The target is the bacterial ribonuclease VapC.

Target sequence: MKPPAFIDTSHIIALVDTDDEYHALANLAGEALTGKMVTTEAVLIEFGNALSKAKYKQLAFDTIADLRNDPNIEIAPVDISLIDRALAMFGSYQDKDWSLTDCISFVVMRERGLAEALTADHHFEQAGFRAILRDLKNQNLHS

Starting minibinder sequence: MMTEEERKENYKKSHKIMLKFYKENRPNFDLDDDKDFQKYMSKASEVLKKENPKISALQKLAVAILLLDEDLFEEVIKKNQ

A model of the two together, with the target as the first chain:
């Protein structure tokens, strides 16, 4: 069975922000999305915070509800044990600009054997994962 | 749980649903007005839920937001014909 892809905040933002550099590529990736996916509660919080203006709150609320109710998406809870492991990573890589949310994502991906993320964020590549939107962008530039 | 082929077909079905929604509803809403924007997007979301209840969360978001990027929407519809 193929491992699930991880859903990063930057992918969801690329979908909602029509001016995002990766907007069209995020839409293209949606055509290819067929398998199980994983994200975290921290990603959902980050997304909700990004769409906190009143105009967008209902959209954010509905999207979070849809993500939580999708049977092919697992939302990993962020408990204190996961936070402690993510903080250990956060503190160990002081030469990286990885956010705490990034470190939570990387811990989840490593522990679950995930290799690919729906992300535009190069930090995922630095951590040893495939960044699907970045790979799609490179394919479009060279094809 | 849907298969890969069923997911692709559901995505194409959702584009057709949103094209119909766009033609019927876009003239009735001023998307520069925040209340109209919220009503328009909520209505689109309800139509998708009703007519394609098994659409994935990311696909539903992608299709609904295409209503706001009319150039990309036209390209996607043209490509799927």
């Amino acid at each position: 069975m193929k491992p699930p892809a991880f859903i990063d905040t930057s992918h969801i933002i690329a979908l909602v922000d029509t001016d995002d550099e990766y907007h069209a590529l995020a839409n293209l990736a949606g055509e290819a999305l067929t398998g199980k996916m994983v994200t975290t509660e921290a990603v959902l919080i980050e997304f909700g915070n990004a769409l906190s203006k009143a105009k967008y709150k209902q959209l954010a609320f509905d999207t979070i509800a849809d993500l939580r109710n999708d049977p092919n998406i697992e939302i990993a809870p962020v408990d204190i044990s996961l936070i402690d492991r993510a903080l250990a990573m956060f503190g160990s890589y002081q030469d990286k600009d990885w956010s705490l949310t990034d470190c939570i994502s990387f811990v989840v991906m490593r522990e679950r054997g995930l290799a690919e993320a729906l992300t535009a964020d190069h930090h995922f590549e630095q951590a040893g994962f495939r960044a699907i939107l970045r790979d799609l962008k490179n394919q479009n530039l060279h094809s | 749980m849907m298969t890969e082929e069923e997911r692709k077909e559901n995505y194409k079905k959702s584009h057709k649903i949103m094209l119909k929604f766009y033609k019927e509803n876009r003239p009735n809403f001023d998307l520069d007005d925040d209340k109209d924007f919220q009503k328009y997007m909520s209505k689109a979301s309800e139509v998708l839920k009703k007519e394609n209840p098994k659409i994935s969360a990311l696909q539903k978001l992608a299709v609904a937001i295409l209503l706001l990027d009319e150039d990309l929407f036209e390209e996607v519809i043209k490509k799927n014909q």

All structures here are generated by a model, and all effects on binding are predicted from them rather than measured.

## Mutant 1: A62F

What does A62F, in the binder's third helix, do to the starting design?

Prediction: It is predicted to bind far worse. A62 only grazes target L15 and N27, and with phenylalanine there is no reliable binding pose. The ring probably needs more room than this spot offers. The starting design remains the incumbent, the best so far.

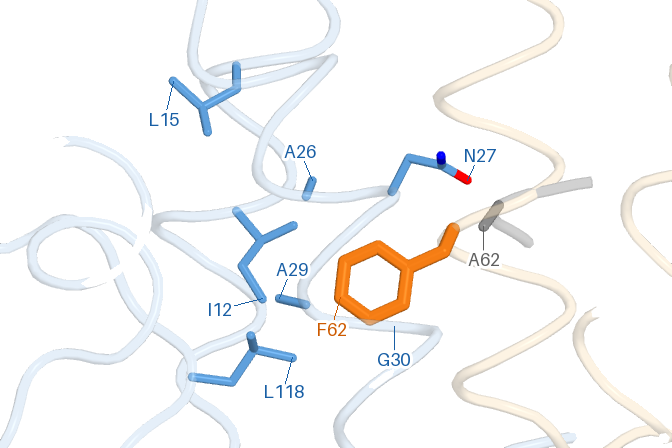
A62F beside target L15, N27 and G30, with the old side chain gray, the new one orange and target residues blue. Here and below, any dashes link polar atoms that lie close in one sampled model; the text goes by what most predictions agree on, which may be fewer bonds.

## Mutant 2: Y11D, L58R, Q59K

How does the binder fare with Y11D in helix 1 plus L58R and Q59K in helix 3?

Prediction: Predicted affinity is far lower, and the incumbent stays. Binder Y11 and Q59 originally hydrogen-bond to the target backbone at N27 and G30, respectively, while L58 nestles among target I7, H11, L33 and L67. The mutant cannot be placed reliably. Burying arginine in that largely hydrophobic pocket is a plausible cause, though no mutation is isolated.

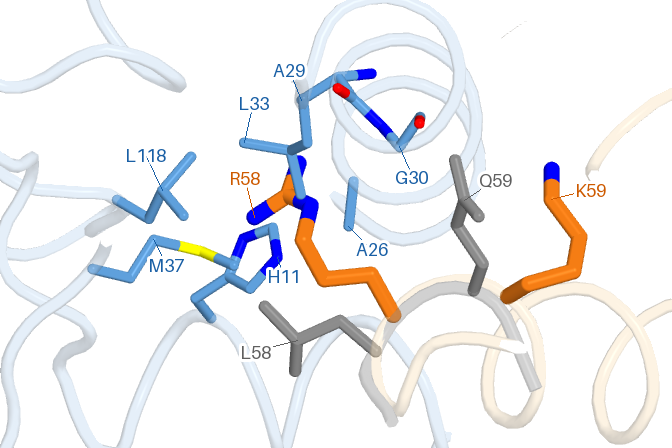
L58R and Q59K laid onto the earlier pose, near target H11, G30 and L33.

## Mutant 3: D34N, F37H, D69P

What follows from D34N and F37H in binder helix 2, with D69P in a loop?

Prediction: The calculation strongly disfavors the set, which is dropped. In the incumbent, D34 forms a salt bridge with target K55, F37 lies against target K55 and Y56, and D69 meets target T18. The mutant's pose is uncertain; lost charge, a more polar ring and a constrained loop could each contribute.

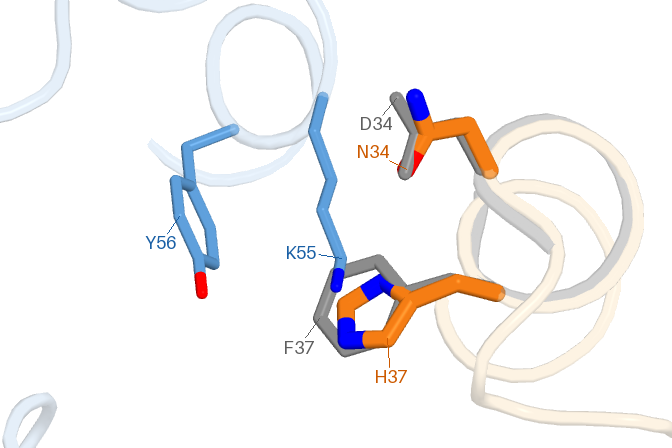
F37H and D34N laid onto the earlier pose, beside target K55 and Y56.

## Mutant 4: F37Y, L72R

What if the binder combines F37Y with L72R in helix 4?

Prediction: This is a far poorer predicted binder and is not kept. L72 normally rests on target A24 and N27, and F37 on target K55 and Y56. Both side chains become more polar and no dependable pose emerges, so this mutant alone cannot apportion the blame.

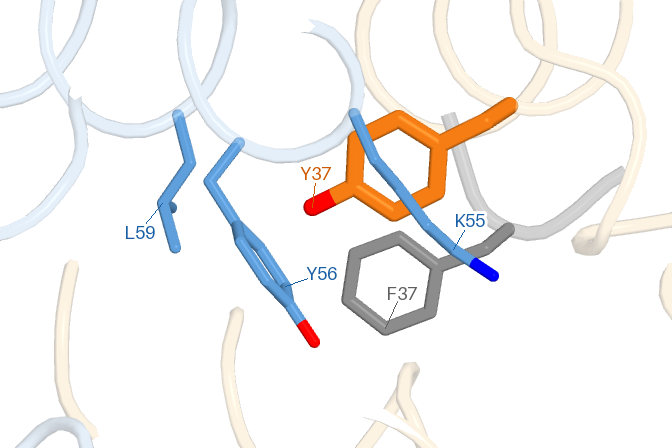
F37Y with target K55, Y56 and L59.

## Mutant 5: L31Y

How does L31Y, in the loop before binder helix 2, affect the design?

Prediction: It is predicted to be very harmful, leaving the incumbent in place. L31 only brushes target K55, yet the mutant lacks a credible pose. So faint a contact does not explain the loss.

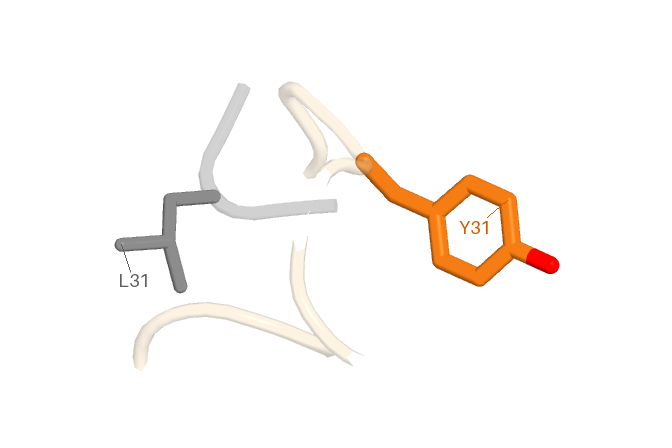
L31Y laid onto the earlier pose, with no target residue close enough to draw.

## Mutant 6: E4V

What does E4V do near the start of binder helix 1?

Prediction: Predicted affinity is lower, so E4 stays. The glutamate leans on target T34, whereas the valine mutant has no trustworthy placement. Valine removes a charge and suits helices poorly, and either might matter.

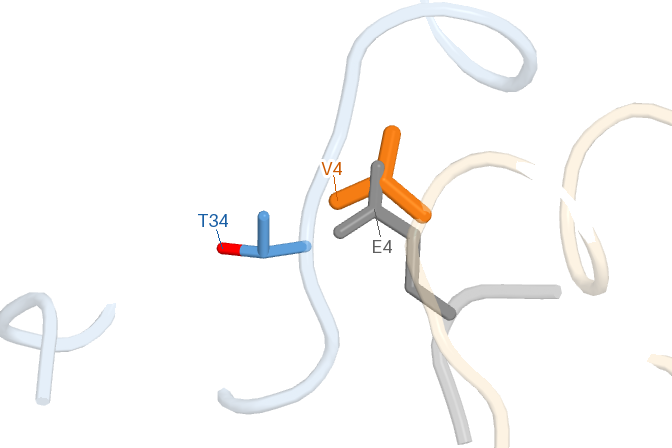
E4V beside target T34.

## Mutant 7: R7K, K8N, D34E

How do R7K and K8N in binder helix 1 combine with D34E in helix 2?

Prediction: The mutant is predicted to bind worse and is set aside. K7 preserves arginine's hydrogen bond to the target T34 backbone, but N8 loses a glancing contact with target E31. E34 touches target A54 and K55, trading the K55 salt bridge for a backbone hydrogen bond, and binder Q38 stops resting on K55. Even the charge-preserving D34E comes with altered contacts, though its share of the loss is unknown.

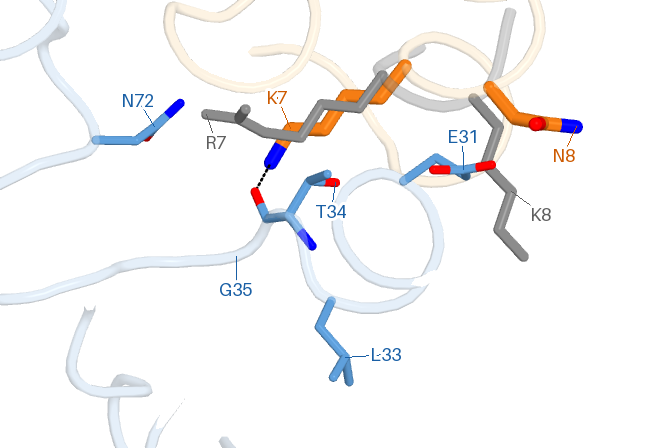
R7K and K8N near target E31 and T34.

## Mutant 8: E4M

What happens at binder position 4 with E4M?

Prediction: The calculation disfavors it, and glutamate is retained. Methionine still touches target T34, but binder Y11 loses its hydrogen bond to target N27, and binder Q38 its packing against target K55. Since methionine suits helices, the missing charge may be the problem it shares with valine.

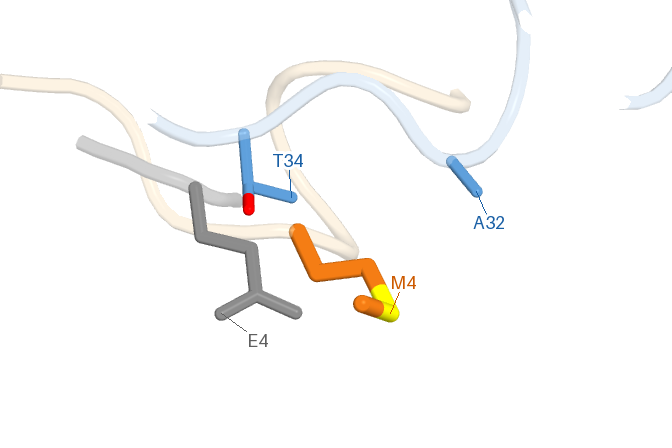
E4M with target A32 and T34.

## Mutant 9: L31V, D69A

What comes of shortening two binder loop side chains through L31V and D69A?

Prediction: Predicted affinity is much lower, and neither is adopted. L31 originally skims target K55, and D69 sits against target T18; their replacements leave the pose unresolved. These loop residues may help position the helices, but their effects cannot be separated here.

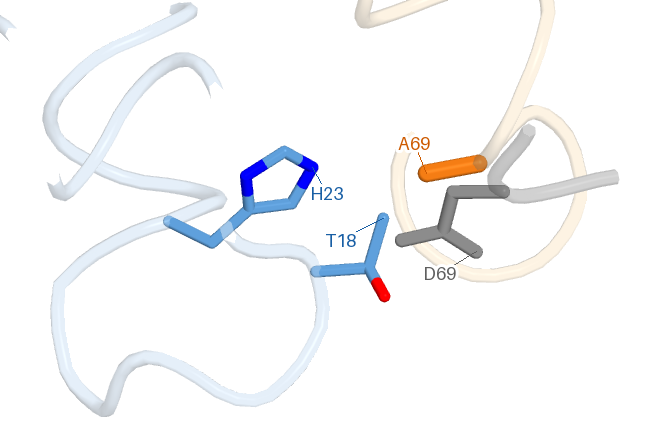
D69A near target T18 and H23.

## Mutant 10: L61I

How does the binder respond to L61I, an isomer swap in helix 3?

Prediction: It becomes a far poorer predicted binder, so leucine stays. L61 fits against target L15, V16 and T63, while isoleucine yields no convincing pose. With size and hydrophobicity nearly unchanged, the likely issue is shape: isoleucine branches closer to the backbone.

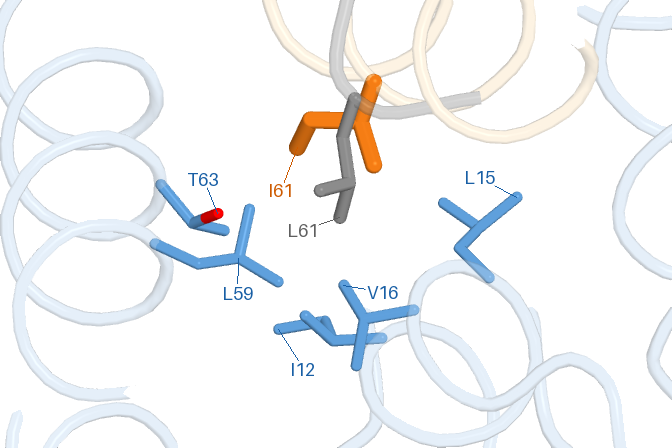
L61I among target L15, V16 and T63.

## Mutant 11: D34Q, L58S

What is the effect of pairing D34Q with L58S on the binder?

Prediction: The pair is predicted to be very harmful and is discarded. Glutamine cannot reproduce D34's salt bridge to target K55, and serine is small and polar where L58 meets target I7, L33 and L67. No reliable pose remains. An underfilled pocket, the lost charge or both may be responsible.

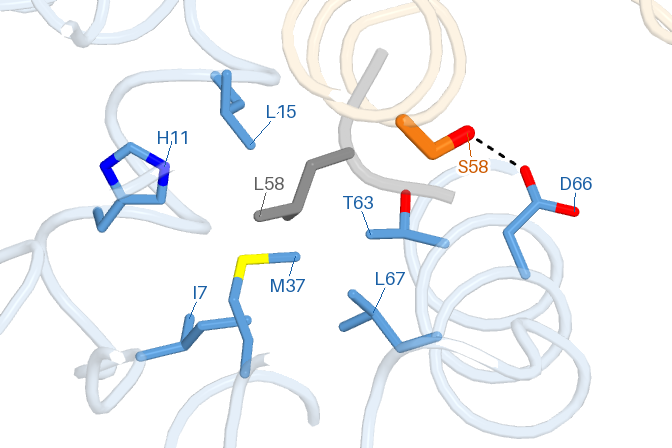
L58S with target I7, H11 and L67.

## Mutant 12: Y11R

What does Y11R do by itself in binder helix 1?

Prediction: The mutant is predicted to bind worse, and the incumbent holds. Arginine gains a salt bridge to target E31 but gives up tyrosine's contacts with target N27 and G30. Binder R7 also loses its hydrogen bond to target T34, and binder L58 shifts from target L33 to L15. The new charge pair apparently does not repay these changes.

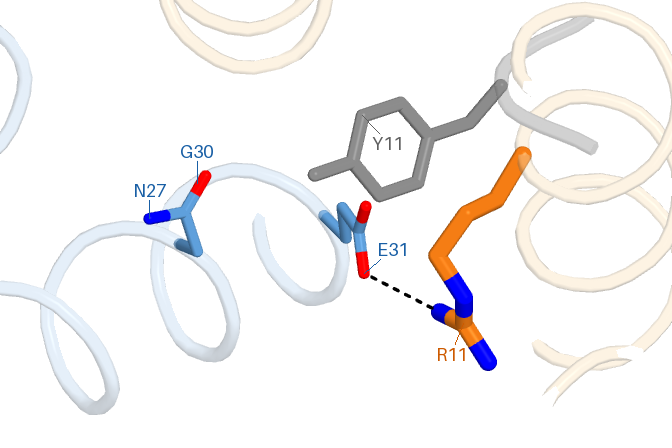
Y11R beside target N27, G30 and E31.

## Mutant 13: L72K

How does L72K in binder helix 4 fare?

Prediction: Predicted affinity is lower, so L72 remains. Leucine covers target A24 and N27, whereas lysine finds no lasting contact, and binder Y11 loses its hold on target N27 and G30. This patch seems to prefer a nonpolar partner, consistent with mutant 4, which carries L72R.

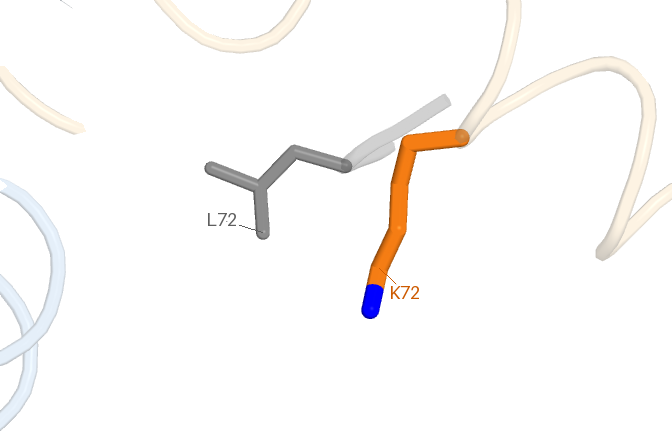
L72K with the old binder laid onto the new pose and no target residue close enough to draw.

## Mutant 14: F37Y

What happens when the binder receives F37Y alone?

Prediction: It is predicted to bind better and becomes the incumbent. Tyrosine lies against target K55 and Y56 just as phenylalanine does, so the contacts do not explain the gain. The result suggests that mutant 4 suffers from L72R, alone or in combination.

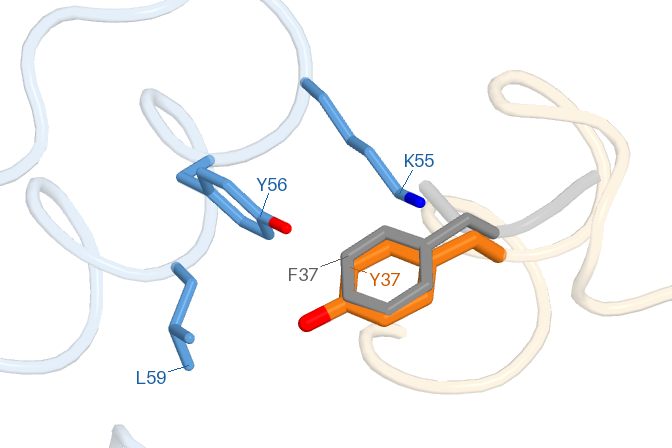
F37Y alongside target K55, Y56 and L59.

## Mutant 15: Q59R

With Y37 in place, what does Q59R do in binder helix 3?

Prediction: The calculation strongly disfavors it, and Q59 is kept. Glutamine hydrogen-bonds to the backbone of target G30; arginine reaches that of E31 and L33 as well. However, binder Y11 and L58 lose packing against target G30 and L33, respectively, and the binder A62 backbone loses its bond to target N27. The longer side chain may win its hydrogen bonds by unsettling its neighbors.

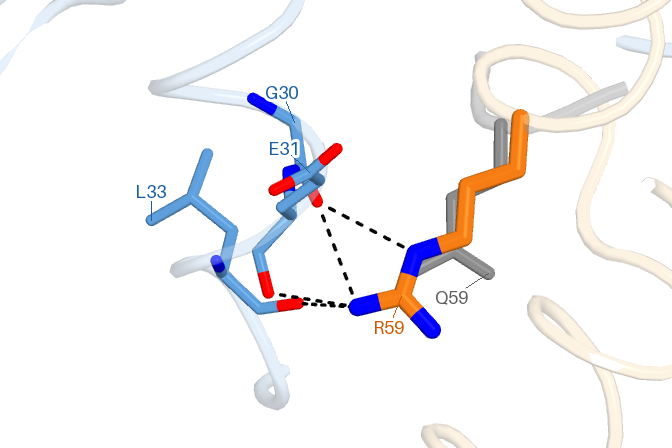
Q59R with target G30, E31 and L33.

## Mutant 16: S56Q, K79R

What about S56Q in the loop before binder helix 3, together with K79R in helix 4?

Prediction: Predicted affinity is higher, and both join Y37 in a new incumbent. R79 keeps lysine's salt bridge to target E31, adds a hydrogen bond to N27 and lies along L28. Binder N80 also bonds to E31, although binder L66 leaves N27. S56 grazes target D70, and Q56 skims a wider patch just as lightly. Arginine's broad hydrogen-bonding tip is an appealing explanation, but neither mutation is tested alone.

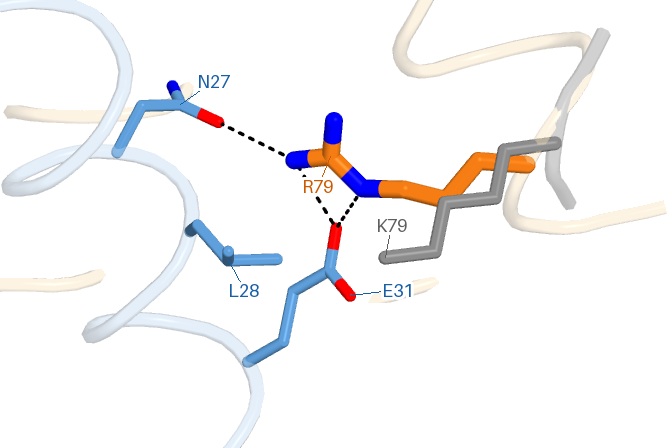
K79R beside target N27, L28 and E31.

## Mutant 17: L58W

How does L58W in binder helix 3 change the picture?

Prediction: The mutant is predicted to bind far worse and is dropped. Leucine here contacts target I7, L33 and L67; tryptophan additionally reaches H11, I12, L15, M37 and I73. Meanwhile, binder D34 and Q38 lose their polar links to target K55, and binder Q59 its bond to target G30. The bulky ring probably fits only by displacing other parts of the interface.

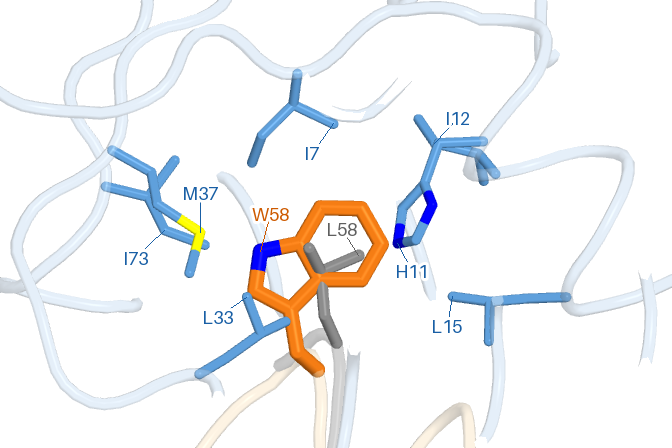
L58W among target I7, H11, L15, L33 and M37.

## Mutant 18: K8P, Y37H

What results from K8P in binder helix 1 and Y37H in helix 2?

Prediction: This is a much poorer predicted binder, so the incumbent stands. H37 keeps only a trace of tyrosine's contact with target Y56 and none with K55, which binder Q38 also releases. P8 grazes target E31, where K8 makes no steady contact. Proline may distort the helix, and histidine may cover too little surface.

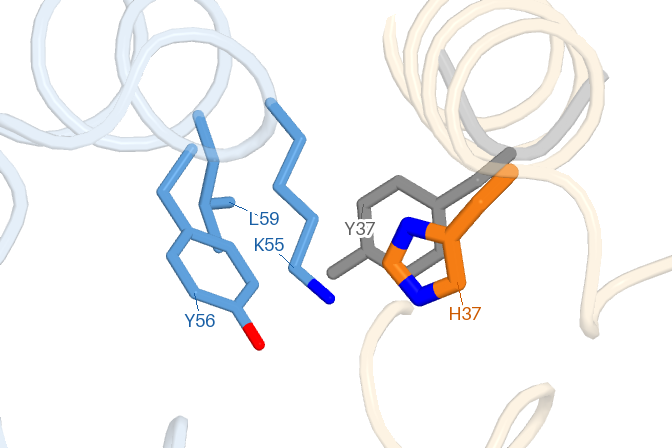
Y37H with target K55, Y56 and L59.

## Mutant 19: Y11R, Y37F, S45R

How does the binder fare with Y11R in helix 1 plus Y37F and S45R in helix 2?

Prediction: The calculation favors the combination, making it the incumbent. S45 only brushes target D62, whereas R45 lies against target L59 and forms a salt bridge with D66. R11 leaves target G30 but bonds to the E31 backbone, and F37 retains target K55 and Y56. Binder Q59 and I65 lose contacts with target G30 and L15, respectively. Because Y11R and phenylalanine at 37 each fare worse in earlier comparisons, S45R is the likeliest contributor, but it is not isolated and the background has changed.

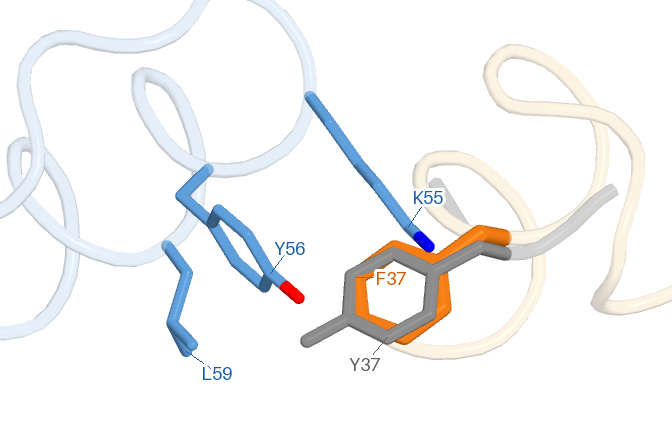
Y37F beside target K55, Y56 and L59.

## The resulting design

Mutant 19 is the best overall and is predicted to bind far better than the start. It carries Y11R, S45R, S56Q and K79R, with position 37 back at phenylalanine.

Final sequence: MMTEEERKENRKKSHKIMLKFYKENRPNFDLDDDKDFQKYMSKAREVLKKENPKIQALQKLAVAILLLDEDLFEEVIKRNQ

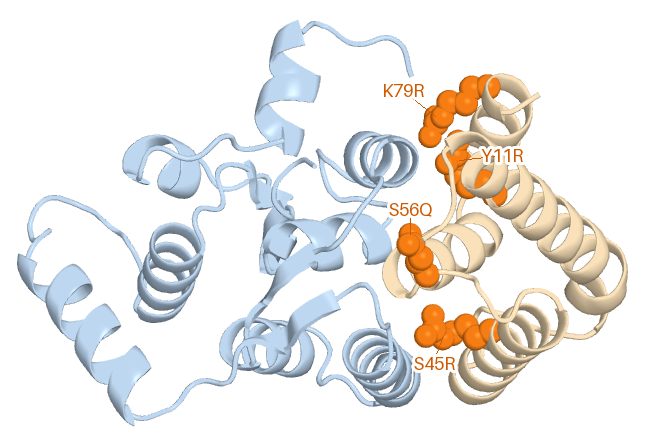
The final complex, with the target pale blue, the binder pale orange and side chains that differ from the start as orange spheres.

## What this target wants

The predictions favor a closely fitted hydrophobic center on binder helix 3: L58 against target I7, L15, M37 and L67, with L61 and I65 over target V16. Leucine beats every alternative tried at 58 and 61. Nearby, they favor a small residue at binder position 62, glutamine over arginine at 59 and leucine at 72. Position 37 suits phenylalanine or tyrosine, facing target K55 and Y56.

Around this center, the favored design uses polar side chains. Binder R45 and K60 pair with target D66; binder R11, R79 and N80 engage target E31; and binder D34 and Q38 meet target K55. Support for the new arginines comes only from combined mutations.

The predictions argue against extra bulk at binder positions 31, 58 and 62, altered branching at 61, positive charge at 72 and nonpolar replacements for E4. Polar residues at 58, histidine at 37, prolines and replacements for D34 or D69 appear only in disfavored combinations. Added contacts are favored chiefly when most of the existing fit survives.